# Fitting a nanobody to acyl carrier protein

The target is bacterial acyl carrier protein, which carries growing chains during fatty acid synthesis. Its sequence is: MEEREIREKVARVVKEKLGVEDDKIVDSAEYVKDLGADSLALVDIAMALEDEFGVKIPDEDINKITTIGATISYIKEHLG

The site is mostly helical, with exposed hydrophobic side chains among many acidic ones. The starting nanobody is: DVQLVESGGGLVQPGGSLRLSCAASGRTDSIDPMGWFRQAPGKEREFIGAIPWKGDRTYYALSEKGRFTISRDNSKNTLYLQMNSLRPEDTAVYYCAARVRLELEGGYYNYWGQGTLVTVSS

In silico complex, binder last:
Amino acid sequence: MEEREIREKVARVVKEKLGVEDDKIVDSAEYVKDLGADSLALVDIAMALEDEFGVKIPDEDINKITTIGATISYIKEHLG
Amino acid sequence: DVQLVESGGGLVQPGGSLRLSCAASGRTDSIDPMGWFRQAPGKEREFIGAIPWKGDRTYYALSEKGRFTISRDNSKNTLYLQMNSLRPEDTAVYYCAARVRLELEGGYYNYWGQGTLVTVSS
Repeated sequence: MEEREIREKVARVVKEKLGVEDDKIVDSAEYVKDLGADSLALVDIAMALEDEFGVKIPDEDINKITTIGATISYIKEHLG
Repeated sequence: DVQLVESGGGLVQPGGSLRLSCAASGRTDSIDPMGWFRQAPGKEREFIGAIPWKGDRTYYALSEKGRFTISRDNSKNTLYLQMNSLRPEDTAVYYCAARVRLELEGGYYNYWGQGTLVTVSS
């Protein structure tokens, strides 16, 4: 899967779950600090990403996806 | 309009077990996911874990590996927290929370229960 497609799908999930504008979804954006997420929202997003990409995100890895950029990197690494 | 009511808290000895319940009422079909938090005296609120509406997976915060189990009964709109091997540091007010999509406000909002106190002491 191309990185551009990964980015588009991640942005869609984040926009849906957090209700943020597209221009806020940049690699450096922190879910909690910049996008207004709390721990429950992060779990919601992680589970949506699992469904979107067919990947598994172990509980211990959810803490590693703290930014949009980290999320994209994680998915690229785990798609296989 | 979602209301969450926790119950099942109380005094328990170290090593004991306790099961907390959270009954949801109102627009429960707008809820996804639900989860548990706790707050010990003088500490920040701590996330325990969450479960989506589908119930096909439960997420647990790393600090709670193996001692706590979250489950839900969608027919009763009730969330559960089974706590085993309790320790004095588990003493806290335990809160149920839910994410709710509010069509009129155009977003997701967290609703909280009143909390139920769990005291672990000999």

Numbering runs sequentially along each chain, not by an antibody scheme. The structures here are predicted, and every binding outcome is computed from them rather than measured. Each mutant is made from, and compared with, the best design so far, called the incumbent.

## CDR1 and CDR2 along the target's helix

Is it correct to say that P52->N outperforms the starting design? Yes, it is predicted to bind better. This CDR2 proline rests against target M47, whereas asparagine hardly reaches it. Binder F47 gains contact with target L40 while other packing is lost, so the contacts offer no clear explanation. N52 is carried forward.

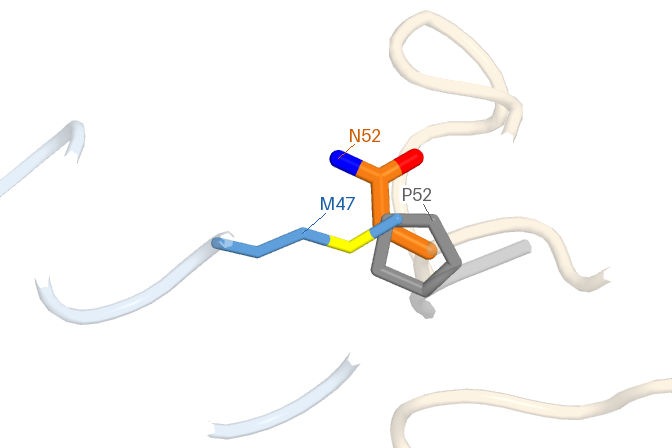
P52->N is shown near target M47, with the old side chain gray, the new one orange and target residues blue. Here and below, any dashes link polar atoms that lie close in one sampled model; a bond that most other predictions lack is treated as absent in the text.

Does P33->V strengthen or weaken the complex? It strengthens the modelled complex. In CDR1, proline touches target L40 and D44, and valine keeps only D44. Neighbouring binder D32 gains a salt bridge to target K17, though it also nears the like-charged D44. Removing proline may let the loop settle differently. V33 joins the incumbent.

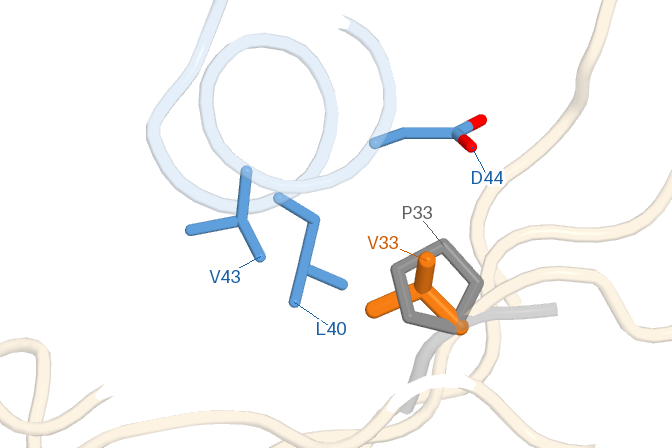
P33->V is shown with target L40, V43 and D44.

## Around target L40 and D44

What do G35->I, R99->M and N110->K together do to binding? The predicted effect is strongly negative, with no reliable bound arrangement. Methionine cannot reproduce binder R99's salt bridge to target D44, lysine replaces a hydrogen-bond partner of target D38, and isoleucine adds bulk beside target L40. No single replacement can be blamed.

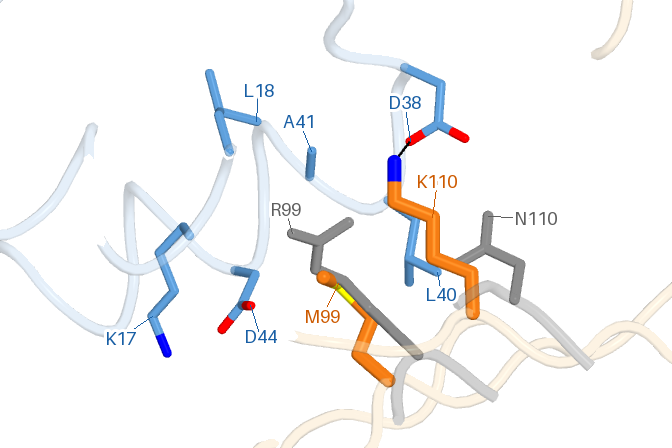
R99->M and N110->K are shown with target K17, D38, L40 and D44.

Would you expect G35->A to destabilise the complex? No, predicted stability stays about the same. This CDR1 glycine only grazes target L40. Alanine's methyl group packs against it without evident benefit, so glycine stays.

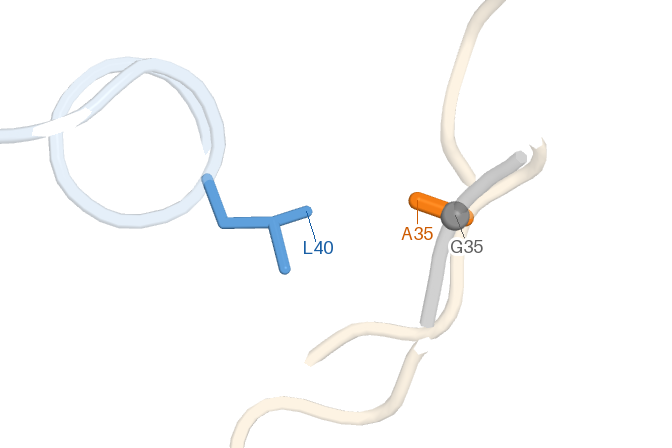
G35->A is shown beside target L40.

Does R99->H outperform the incumbent? No, it is predicted to underperform. Histidine preserves this CDR3 position's packing on target L40, A41 and D44, but loses the D44 salt bridge and a hydrogen bond to the target's K17 backbone. Arginine's reach and charge probably matter here.

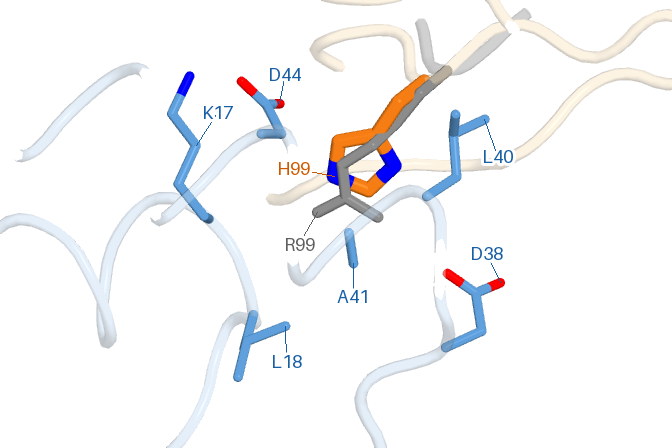
R99->H is shown with target K17, L40, A41 and D44.

## Target V43 and I62, and the K17 edge

Does Y59->D strengthen or weaken the complex? It weakens it greatly in the prediction, leaving no dependable pose. The CDR2 tyrosine lies against target V43, D59 and I62 and hydrogen-bonds to target N63. Aspartate would put a negative charge beside hydrophobic residues and another carboxylate, a likely mismatch.

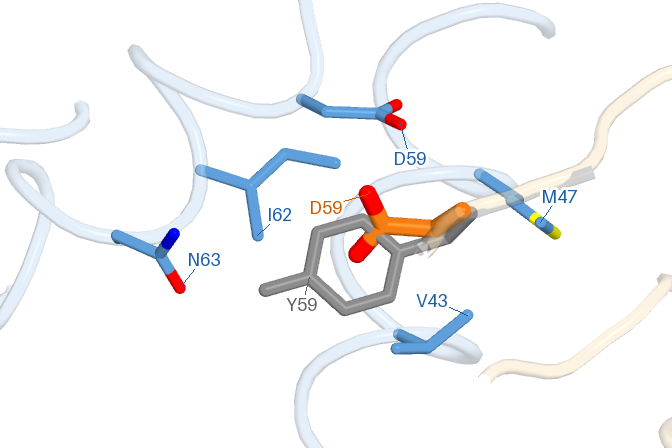
Y59->D is laid onto the earlier design's pose, near target V43, D59, I62 and N63.

What is the combined effect of V33->K, Y59->N and R99->K? It is computed to be severely negative, and no convincing complex emerges. Two binder residues touching target D44 become lysines, and the ring covering target V43 and I62 disappears. Extra positive charge is apparently not enough on this acidic site, although the individual effects cannot be separated.

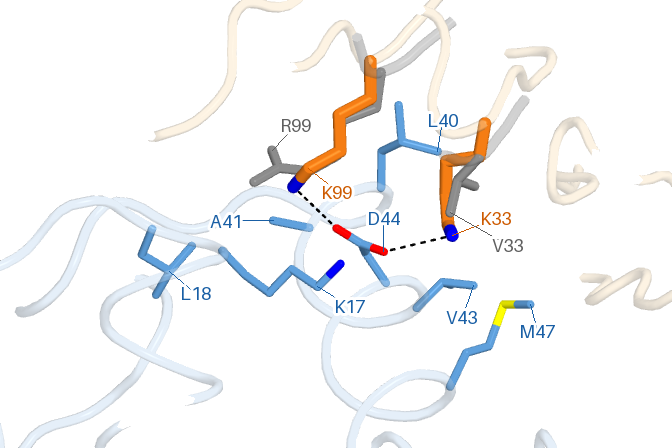
R99->K and V33->K are shown with target K17, L40 and D44.

Would you expect Y108->M to destabilise the complex? No, modelled stability is essentially unchanged. This CDR3 position loses its hydrogen bond to target K17 but still packs against that residue, which may suffice. The incumbent keeps tyrosine.

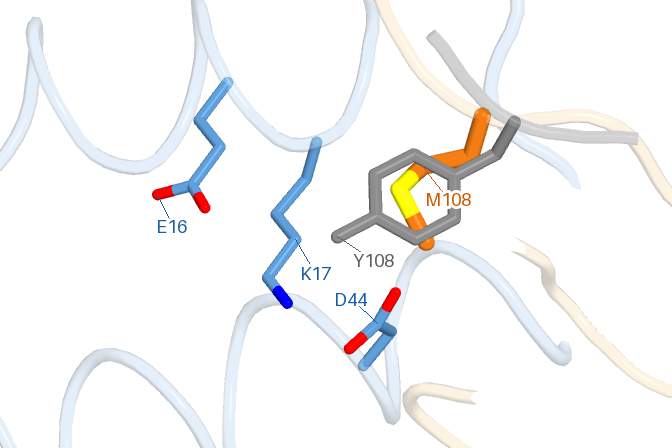
Y108->M is shown with target E16, K17 and D44.

## CDR2 around target M47

Is A50->M an improvement on the incumbent? No, its predicted binding is worse. Alanine merely brushes target L40, V43 and M47, while methionine presses on all three and on D44. However, binder N52 loses target M47, and binder Y59 loses its hydrogen bond to target N63. The added bulk may displace its neighbours.

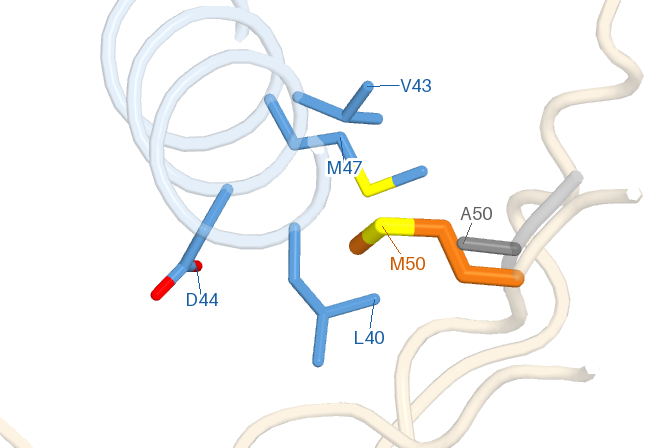
A50->M is shown with target L40, V43, D44 and M47.

Does R57->L tighten or loosen binding? It loosens it, according to the prediction. Leucine still touches target M47, but gives up salt bridges to target E50 and D59 and a hydrogen bond to the target's I57 backbone. New packing by binder A50 and Y59 apparently cannot compensate.

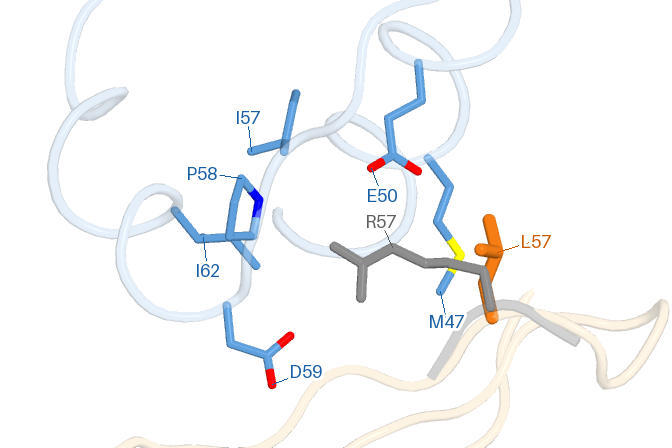
R57->L is shown with target M47, E50, I57 and D59.

## The space beside target L40

What is the effect of G35->N on binding? The prediction is sharply negative. Asparagine reaches target L40, but binder F47 loses contact with target S39, and binder Y59 loses its bond to target N63. A polar amide may be both too large and poorly matched beside leucine.

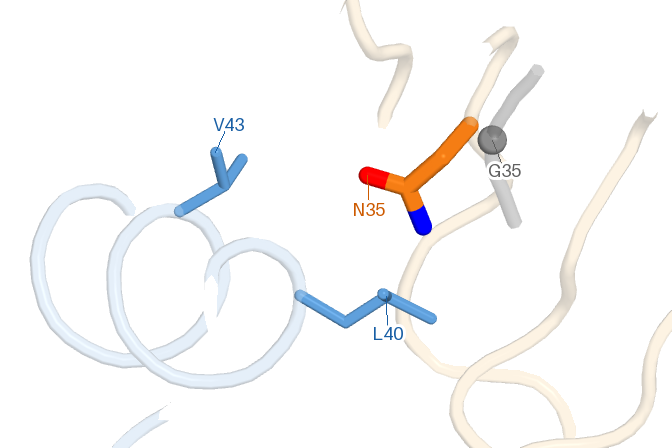
G35->N is shown with target L40 and V43.

Would you expect G35->M to destabilise the complex? Yes, the modelled complex is far less stable. Methionine packs on target L40 and V43, yet the same two contacts vanish, as does binder N52's with target M47. Since alanine is tolerated while larger polar and nonpolar residues are not, size is the likely limit.

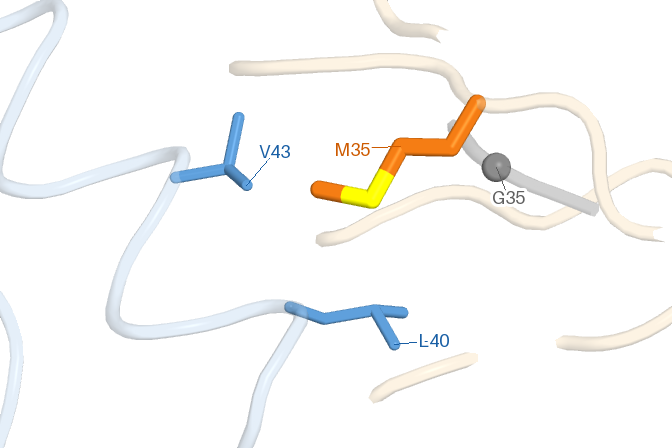
G35->M is shown with target L40 and V43.

## The binder's interface tyrosines

Does Y59->M outperform the incumbent? No, predicted performance is on par. Methionine forgoes the hydrogen bond to target N63 but covers target V43, A46, M47 and I62, while one salt bridge is lost and another gained elsewhere. Set beside the aspartate result, this suggests that hydrophobic coverage is the position's main job. Tyrosine stays.

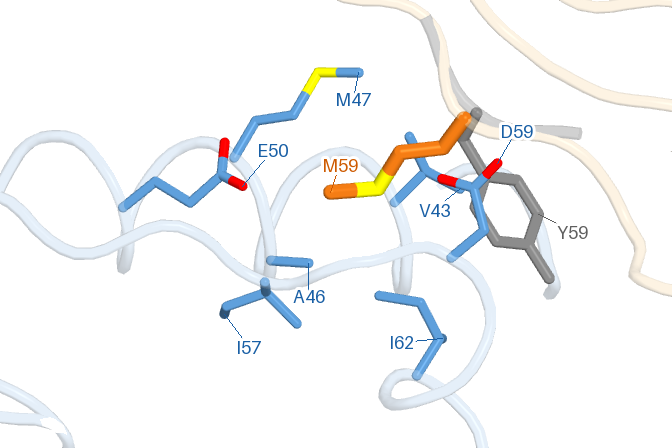
Y59->M is shown with target V43, A46, M47 and I62.

Does Y108->F strengthen or weaken the complex? It does neither in the prediction, and is not kept. Removing the hydroxyl ends the hydrogen bond to target K17 while preserving the packing, so that bond again looks dispensable.

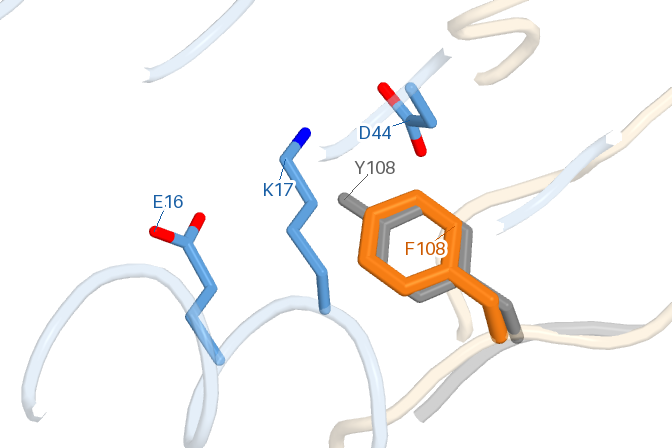
Y108->F is shown with target E16, K17 and D44.

## CDR1 and CDR2 facing the target's acids

How do S30->G, D32->S and K54->R together affect binding? The predicted effect is positive. Binder S32 hydrogen-bonds to target K17 and D44, giving up aspartate's salt bridge to the former but also its like-charge approach to the latter. Binder R54 forms a salt bridge with target D51, where the incumbent's lysine has no lasting contact. Position 30 makes no consistent contact before or after. The credit cannot be divided, and all three replacements are carried forward.

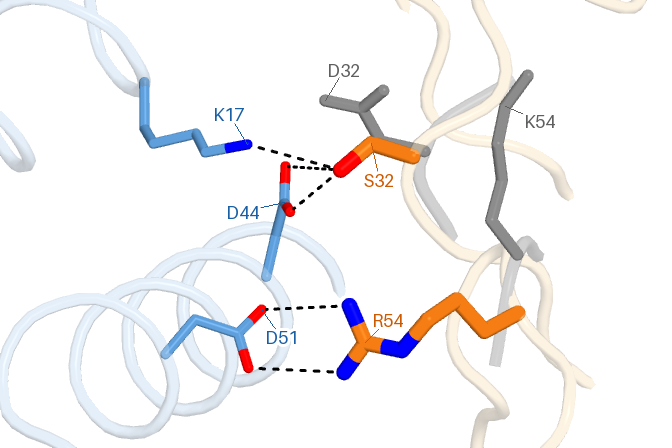
D32->S and K54->R are shown with target K17, D44 and D51.

Would you expect R57->K to destabilise the complex? Yes, predicted stability falls. Lysine pairs with target E50 and D51, but loses target D59 and the I57 backbone. Charge alone seems insufficient, perhaps because arginine's broad guanidinium group can engage more partners at once.

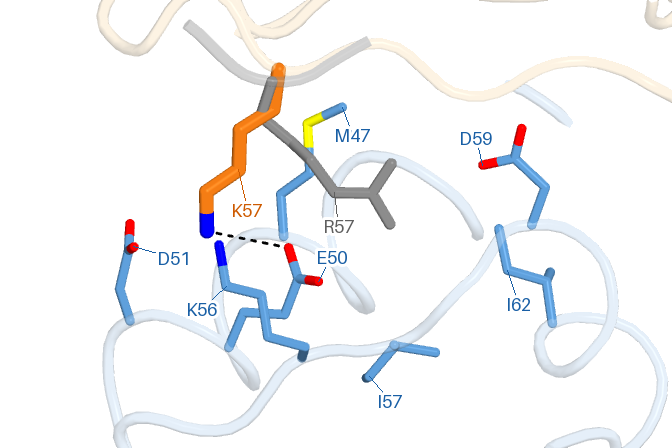
R57->K is shown with target E50, D51, I57 and D59.

Does the mutant with S32->F, T58->I and Y59->F beat the incumbent? No, it is predicted to bind far worse. Binder F32 loses the hydrogen bonds to target K17 and D44, and F59 keeps its packing but cannot bond to target N63. Binder position 58 remains peripheral, while V33 and F47 both lose target L40. Any of these changes may contribute.

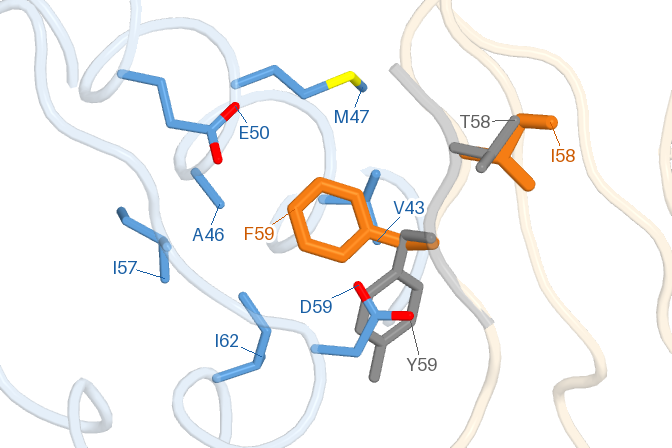
Y59->F and T58->I are shown with target V43, M47, D59 and I62.

Does T58->A strengthen or weaken the complex? It does neither, as modelled. Both side chains only skim target M47 and D59, so there is probably little to lose. Binder F37 gains packing on target S39 and L40 without evident benefit, and threonine stays.

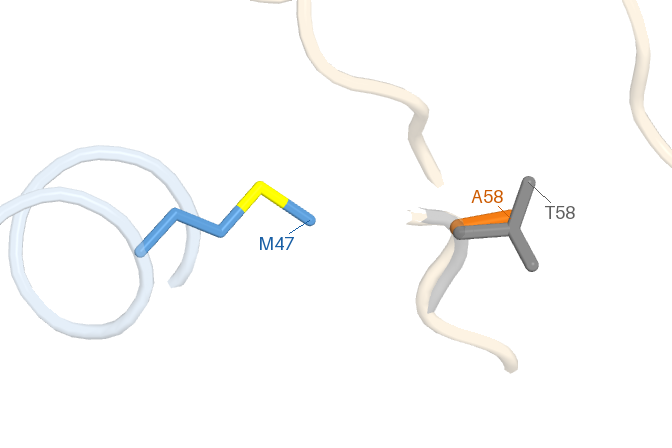
T58->A is shown near target M47.

## The whole interface

The best design carries S30->G, D32->S, P33->V, P52->N and K54->R, and is predicted to bind far better than the start. Its sequence is: DVQLVESGGGLVQPGGSLRLSCAASGRTDGISVMGWFRQAPGKEREFIGAINWRGDRTYYALSEKGRFTISRDNSKNTLYLQMNSLRPEDTAVYYCAARVRLELEGGYYNYWGQGTLVTVSS

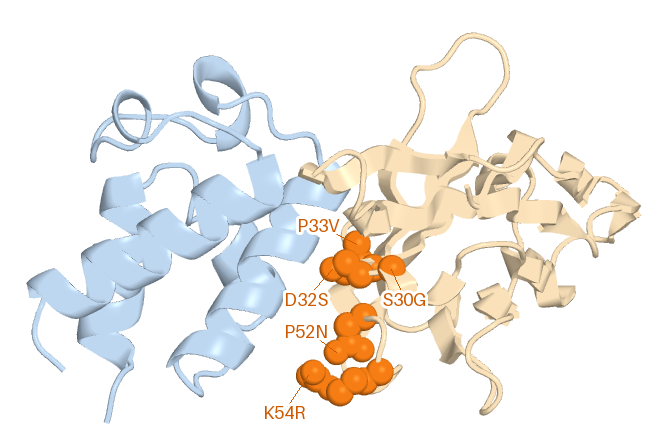
The final complex has the target in pale blue and the binder in pale orange, with side chains that differ from the start as orange spheres.

The predictions favor a binder that covers the target's hydrophobic patch and pairs with the surrounding acids. Arginines at binder positions 57 and 99 each combine salt bridging with a hydrogen bond to the target backbone. Binder V33 and F47 cover target L40, while position 59 suits a large hydrophobic side chain, tyrosine or methionine, against target V43 and I62. At binder position 108, tyrosine, phenylalanine and methionine serve about equally against target K17.

Replacing the binder's prolines with V33 and N52 is also favored, as is the group G30, S32 and R54. The predictions argue against residues larger than alanine at binder position 35, methionine's bulk at 50, an acid at 59, and giving up R57 or R99, even when lysine preserves the charge at 57.